# Minibinder variants against MopA

The target was the bacterial molybdenum-pterin-binding protein MopA.

Target sequence: MQSTPKTNNVILVRPRIYLGKGLAIGPGKIDLLRAIAELKSIAAAARKLSIPYKRAWALIDSLNQGFGKPVVETTSGGKGGGGTSLTLLGQQLVEKYDALEIRLNAQATEELAAVRALAD

Starting binder: SKIEELDRLGHLTIDALFKYVDNRTKKNRKEARKRLDEFGKHVREKIAGEKNGARALTLLKATYRDFNEEEIEDAEDSVMFILKLYQ

Co-folded model of the target and the binder:
């Protein structure tokens, strides 16, 4: 029997990382990159996240500008007509963000429960 | 300029493709194809000779293939990748 029953109903802490020079990385940008990796399409990812296509590209452009290199790429003449994927940078960003998010949520169970109790 | 016109035609095409994904009618498909044809003409006639012109043409072929196969979200992305070559 679980001694901390509220851990099964975890409240997700989703960090925002500020790297200076206008580069901020929050859950919106990461959710977009993750959806692109899954769906192999920026347009499909935008639809899944219920954001305009133009906004999806604004988020991608923000990351590209902040890092000085692309986070997405396409294969020219590719299979299935325009396979879109994350670059190595894009993959590493999602992986590192996910690791941070998991660690923060695992370490903050009591604090999250206390915050949740205020919303009752 | 030819880059400004590329951008204008590309975004019109993306908007029409997006509308067709949202509402898969013959009217919306016809409008999307019309915009794609206008965009494609500009790419072949005004862009193909520019830096990255060969890559633009390859992506344009992919865009038409995606459209014909009803992979419209891939076609939207291919059009945008063409635009990104010239920023």
């Amino acid at each position: 029997m679980q001694s901390t029953p509220k851990t099964n109903n975890v409240i997700l802490v989703r960090p925002r990382i500020y790297l200076g020079k206008g580069l901020a990385i929050g859950p919106g940008k990461i959710d977009l990159l993750r959806a692109i990796a899954e769906l192999k399409s920026i347009a499909a990812a935008a639809r899944k996240l219920s954001i305009p296509y133009k906004r999806a590209w604004a988020l991608i452009d923000s990351l590209n500008q902040g890092f000085g290199k692309p986070v997405v790429e396409t294969t020219s003449g590719g299979k299935g007509g325009g396979g879109t994927s994350l670059t190595l940078l894009g993959q590493q960003l999602v992986e590192k963000y996910d690791a941070l998010e998991i660690r923060l949520n695992a370490q903050a169970t009591e604090e999250l429960a206390a915050v949740r109790a205020l919303a009752d | 300029s030819k880059i400004e016109e590329l951008d204008r035609l590309g975004h019109l095409t993306i908007d029409a493709l997006f509308k067709y994904v949202d509402n898969r009618t013959k009217k919306n498909r016809k409008e999307a194809r019309k915009r794609l044809d206008e965009f494609g003409k500009h790419v072949r006639e005004k862009i193909a000779g520019e830096k990255n012109g060969a890559r633009a043409l390859t992506l344009l072929k992919a865009t038409y293939r995606d459209f014909n196969e009803e992979e419209i979200e891939d076609a939207e992305d291919s059009v945008m990748f063409i635009l990104k070559l010239y920023q």

All structures and outcomes described here were predicted by computation, and none was measured in an experiment.

## Step 1: E73W

The first mutation was E73W, and predicted binding worsened. In the starting design, E73 on binder helix 4 lay against target A43, A44 and R47 and formed a salt bridge with the arginine. The tryptophan variant could not be placed reliably on the target, so no new contacts were available to explain the result. The starting design remained the current lead.

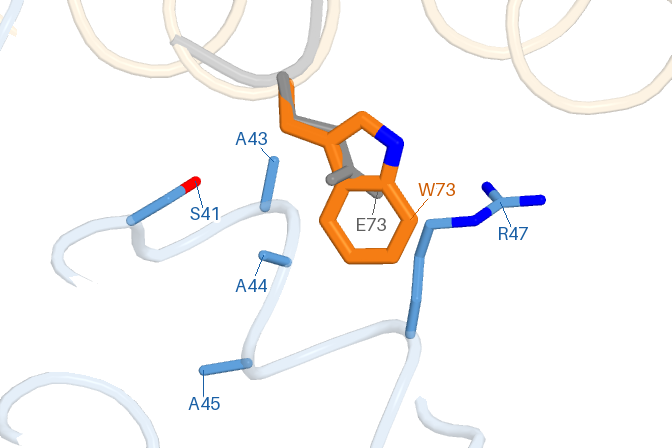
E73W, laid onto the earlier design's pose near target A43, A44 and R47, with the old side chain gray, the new one orange and target residues blue. Only one of the repeated predictions is pictured each time, with dashes for its possible hydrogen bonds; the description keeps to bonds found in a majority of the models.

## Step 2: D66F

The predicted affinity with D66F far exceeded that of the current lead. On binder helix 3, the aspartate had grazed target G81 and G82, and the phenylalanine only grazed G81 and G83. Binder E73 also stopped packing against target R47. These contacts did not explain so large a gain, although an uncharged ring may suit this glycine-rich loop better than a carboxylate that needs to stay hydrated. D66F was carried forward.

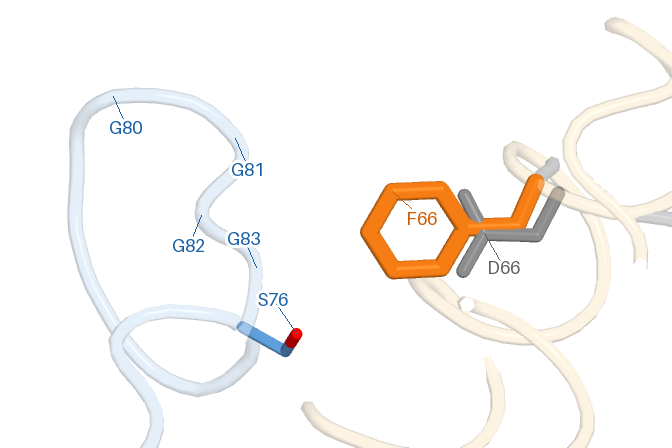
D66F beside target S76 and G80 to G83.

## Step 3: D74K

D74K made the design bind the target far better in the prediction. The aspartate on binder helix 4 had made only glancing contact with target K40, S41 and G83. The lysine packed against K40 and G83 and hydrogen-bonded to the G82 backbone, probably because its longer chain could bring a donor to the loop. Binder F18, F66 and E73 also gained packing against target Y53, G82 and R47, respectively. D74K joined the current lead.

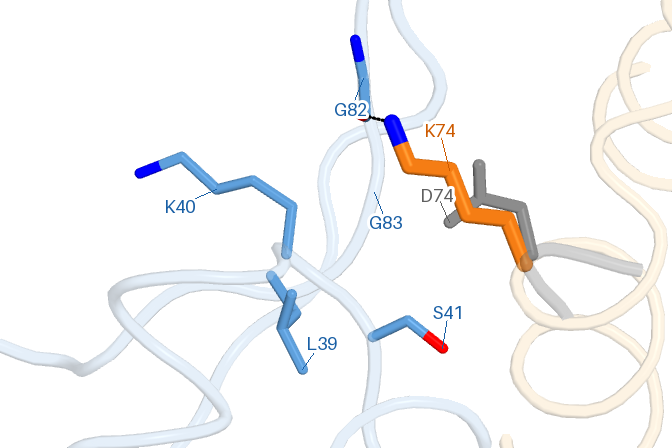
D74K with target K40, S41, G82 and G83.

## Step 4: A54K + E73Y

Here A54K + E73Y lowered predicted binding. Position 54 on binder helix 3 had no consistent target contact as either residue. Binder Y73 kept the packing against target A43, A44 and R47 but gave up the salt bridge, and binder V21 lost its packing against R47. The cost could not be assigned to either mutation from this pair, and neither was kept.

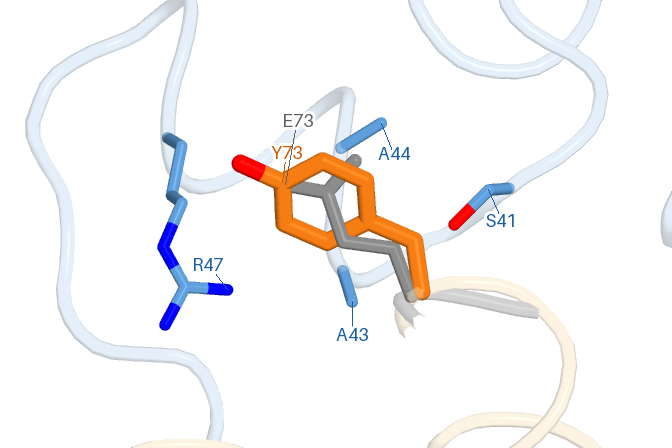
E73Y with target S41, A43, A44 and R47.

## Step 5: K74E + E76I

The next mutations were K74E + E76I, both on binder helix 4, and predicted binding held about level. E74 only brushed target K40 and S41, without the lysine's hydrogen bond to G82. I76 stayed against target A43 and replaced a backbone hydrogen bond to Y53 with packing, while binder F18 gained contact with A43. A loss at position 74 may have offset a gain at 76. The current lead was unchanged.

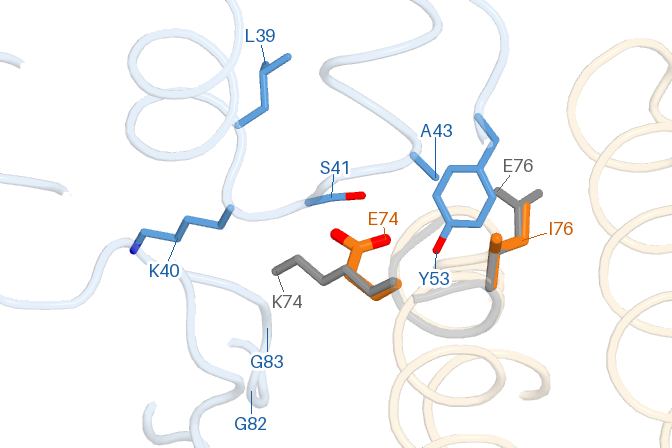
K74E + E76I among target K40, S41, A43, Y53, G82 and G83.

## Step 6: V21I + E76I

The computed affinity conferred by V21I + E76I exceeded that of the current lead. Binder I76 again packed against target A43 and Y53 and gave up the backbone hydrogen bond. On binder helix 1, V21 had rested on target R47, whereas I21 hardly reached it. Binder F18 and A62 lost their packing against target R47 and S76, respectively. A hydrophobic side chain beside A43 and Y53 was a plausible source of the gain, but neither mutation was tried alone. Both were carried forward.

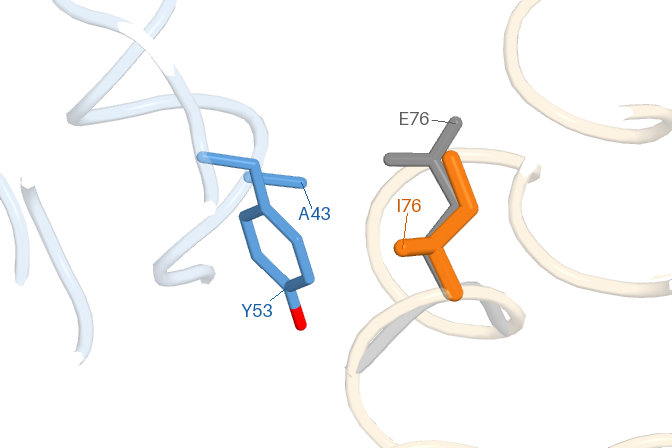
E76I beside target A43 and Y53.

## Step 7: R55N

R55N made little difference to how well the design was predicted to bind. The arginine on binder helix 3 had only skimmed target T74, and the asparagine had no lasting contact, so there was probably little to lose at this position. The hydrogen bond from binder R65 to the target S76 backbone also disappeared, without evident cost. The mutation was not kept.

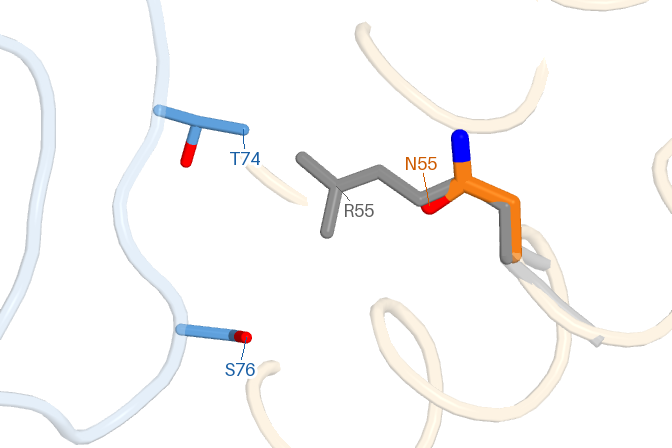
R55N near target T74 and S76.

## Step 8: E73D

Here E73D kept modelled binding roughly steady. The shorter acid on binder helix 4 lost the contacts with target A43 and R47, including the salt bridge. It stayed against A44, and it packed against and hydrogen-bonded to S41. One polar interaction may have substituted for another, which suggested that this salt bridge was replaceable. The current lead retained E73.

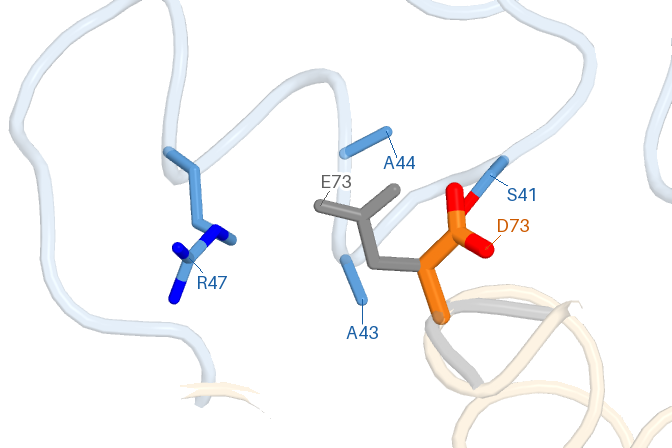
E73D with target S41, A43, A44 and R47.

## Step 9: E73I

The same position then received E73I, and predicted binding worsened. The isoleucine packed against target A43 and A44 but lost R47, and unlike aspartate its side chain could not hydrogen-bond to S41. Neighboring binder K74 also lost its packing against target K40 and G83. Contact with the alanines alone was apparently too little to make up for these losses. E73I was set aside.

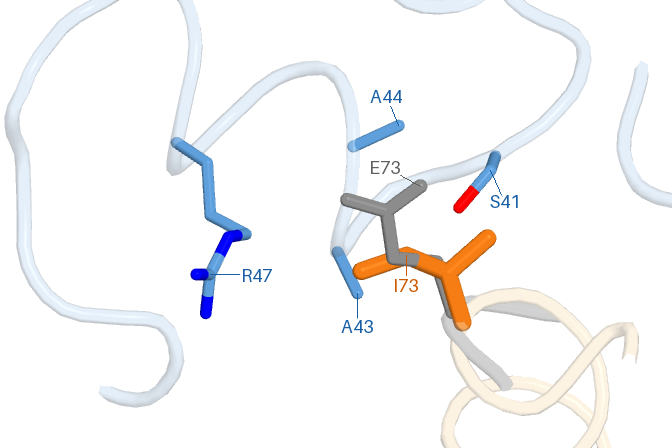
E73I with target S41, A43, A44 and R47.

## Step 10: F81H

The expected affinity with F81H about equaled that of the current lead. F81 on binder helix 4 had sat against target I42, W57, T74 and T84. The histidine kept W57 and T74, lost I42 and hydrogen-bonded to T84, while binder K74 lost its packing against target G83. The new bond may have compensated for the smaller hydrophobic surface. F81 stayed in place.

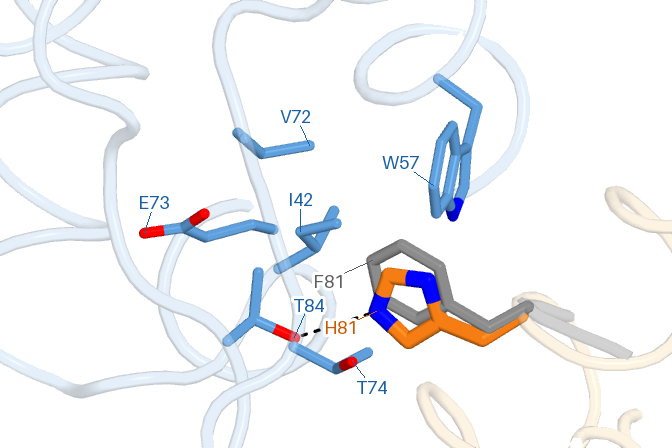
F81H among target I42, W57, T74 and T84.

## Step 11: R65Y

With R65Y, the design was predicted to bind much as before. The arginine on binder helix 3 had hydrogen-bonded to the backbone of target S76, whereas the tyrosine only lightly touched target G78, K79 and G80. As in step 7, losing that bond had no clear effect, so it probably contributed little. R65Y was not carried forward.

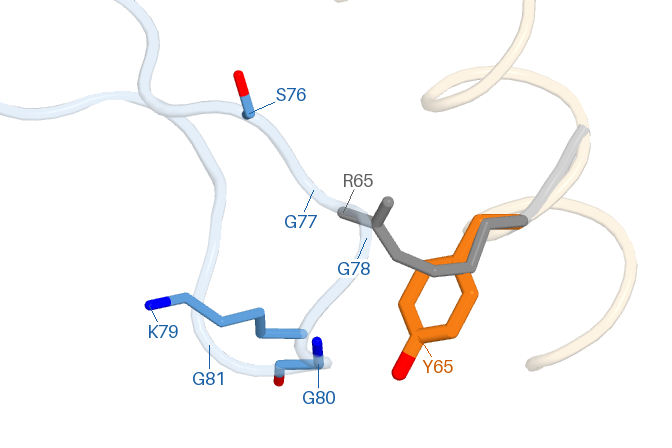
R65Y beside target residues S76 to G81.

## Step 12: E73Y

Here E73Y, this time alone, kept computed binding about steady. Binder Y73 lacked the salt bridge but still packed against target A43, A44 and R47. Binder F18 gained packing against R47, and binder R65 gained a hydrogen bond to the target G77 backbone. Keeping contact with R47 may have distinguished tyrosine from isoleucine. The decline in step 4 could have reflected A54K or the different lead at that time. E73 was retained.

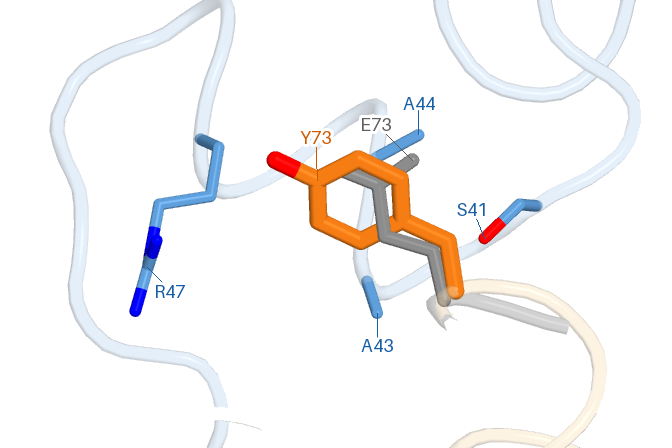
E73Y near target S41, A43, A44 and R47.

## Step 13: I21E

The mutation in this step was I21E, and predicted binding was essentially unchanged. Both side chains on binder helix 1 made only marginal contact with target R47, and binder E73 lost its packing against that arginine. Despite its complementary charge, the new glutamate formed no salt bridge, which may be why it brought no benefit. The current lead kept I21.

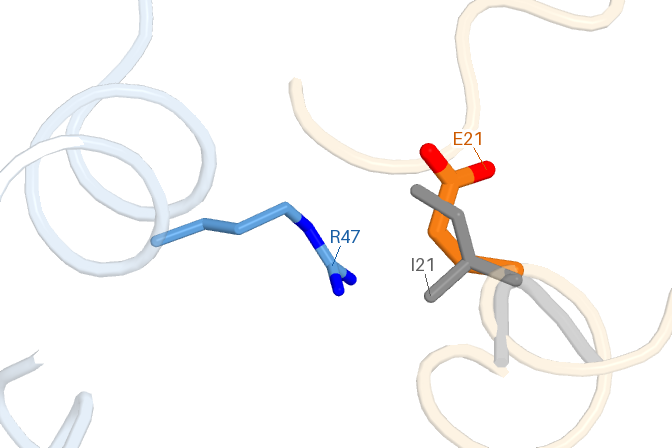
I21E beside target R47.

## Step 14: F18W

The modelled affinity conferred by F18W roughly matched that of the current lead. F18 on binder helix 1 had packed against target Y53, and the larger tryptophan reached A43 and R47 as well. However, the salt bridge between binder D22 and target R47 was lost, possibly cancelling the value of the added packing. The mutation was not adopted.

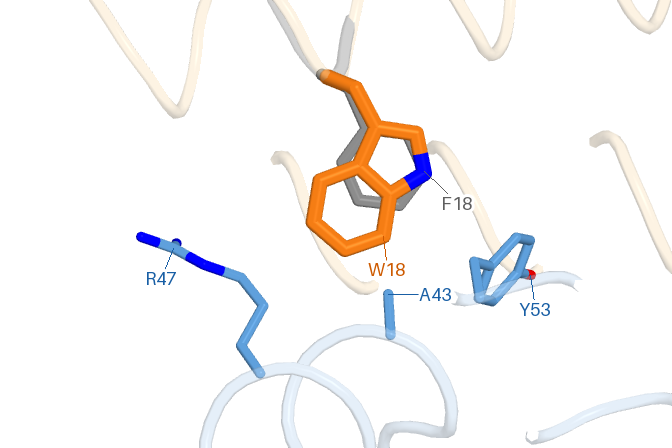
F18W with target A43, R47 and Y53.

## Step 15: K2L + S78A

K2L + S78A left the design binding about as well in the prediction. Neither position 2 on binder helix 1 nor position 78 on helix 4 held a stable target contact before or after mutation, consistent with the flat result. Neither mutation was kept.

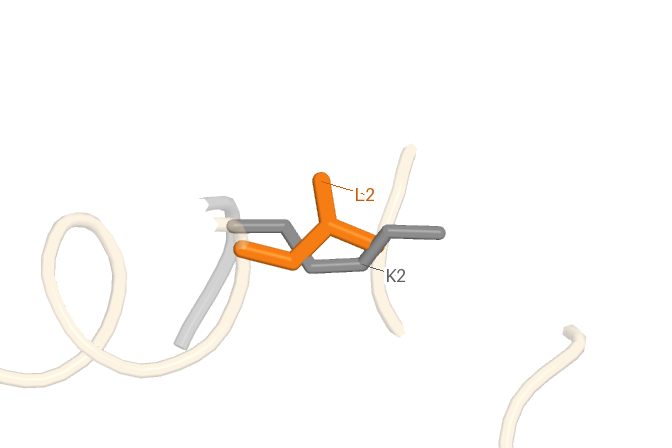
K2L, with no target residue close enough to be drawn.

## Step 16: K84F

Here K84F lowered predicted binding. K84 on binder helix 4 had packed against target W57 and formed a salt bridge with D61. The phenylalanine packed against W57, I60 and D61 but offered the acid no countercharge, a likely cost. Elsewhere, binder H11 gained hydrogen bonds to target Y53 and packing against K54. Binder R65 lost its bond to target S76, and binder E73 and K74 lost packing against target R47 and K40, respectively. K84 was retained.

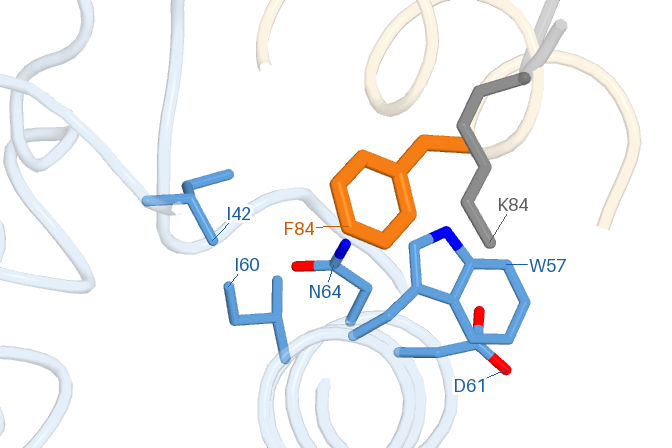
K84F with target W57, I60, D61 and N64.

## Final design: V21I + D66F + D74K + E76I

The best design overall was the lead established in step 6. It was predicted to bind far better than the starting design, and its interface was modelled with confidence.

Final binder: SKIEELDRLGHLTIDALFKYIDNRTKKNRKEARKRLDEFGKHVREKIAGEKNGARALTLLKATYRFFNEEEIEKAIDSVMFILKLYQ

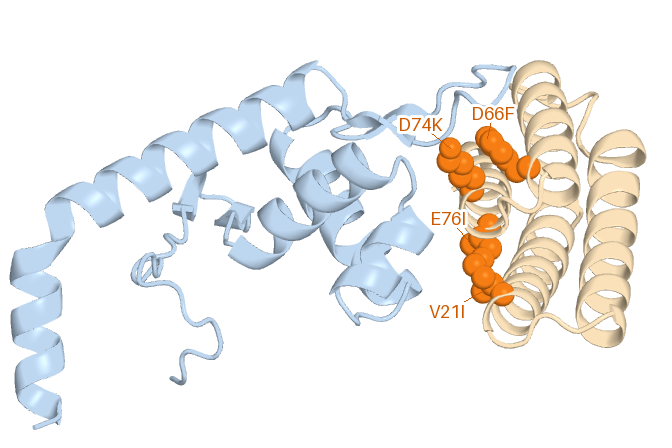
The final complex, with the target pale blue, the binder pale orange and the side chains that differ from the start as orange spheres.

## What the predictions favored

Binder helix 4 carried most of the modelled interface. Hydrophobic I76, M80 and F81, together with I14 and F18 from helix 1, covered the target surface around A43, Y53 and W57. Binder D77 hydrogen-bonded to target S41 and Y53 and to the backbone of I42 and A43, while binder D22 paired with target R47. I14, D22, D77 and M80 were never varied, so their importance was inferred from contacts alone.

The predictions most strongly favored phenylalanine at binder position 66 and lysine at 74, in place of aspartates beside the target's glycine-rich loop. Isoleucine at 76 was favored in combination with V21I. Position 84 did better as a lysine paired with target D61 than as phenylalanine. Position 73 accepted glutamate, aspartate or, as a single mutation, tyrosine, each of which engaged target R47 or S41.

The substitutions tried alone at binder positions 18, 21, 55, 65 and 81 were about neutral. The predictions argued against aspartate at 66 or 74, tryptophan or isoleucine at 73, and trading the salt bridge at 84 for more hydrophobic contact.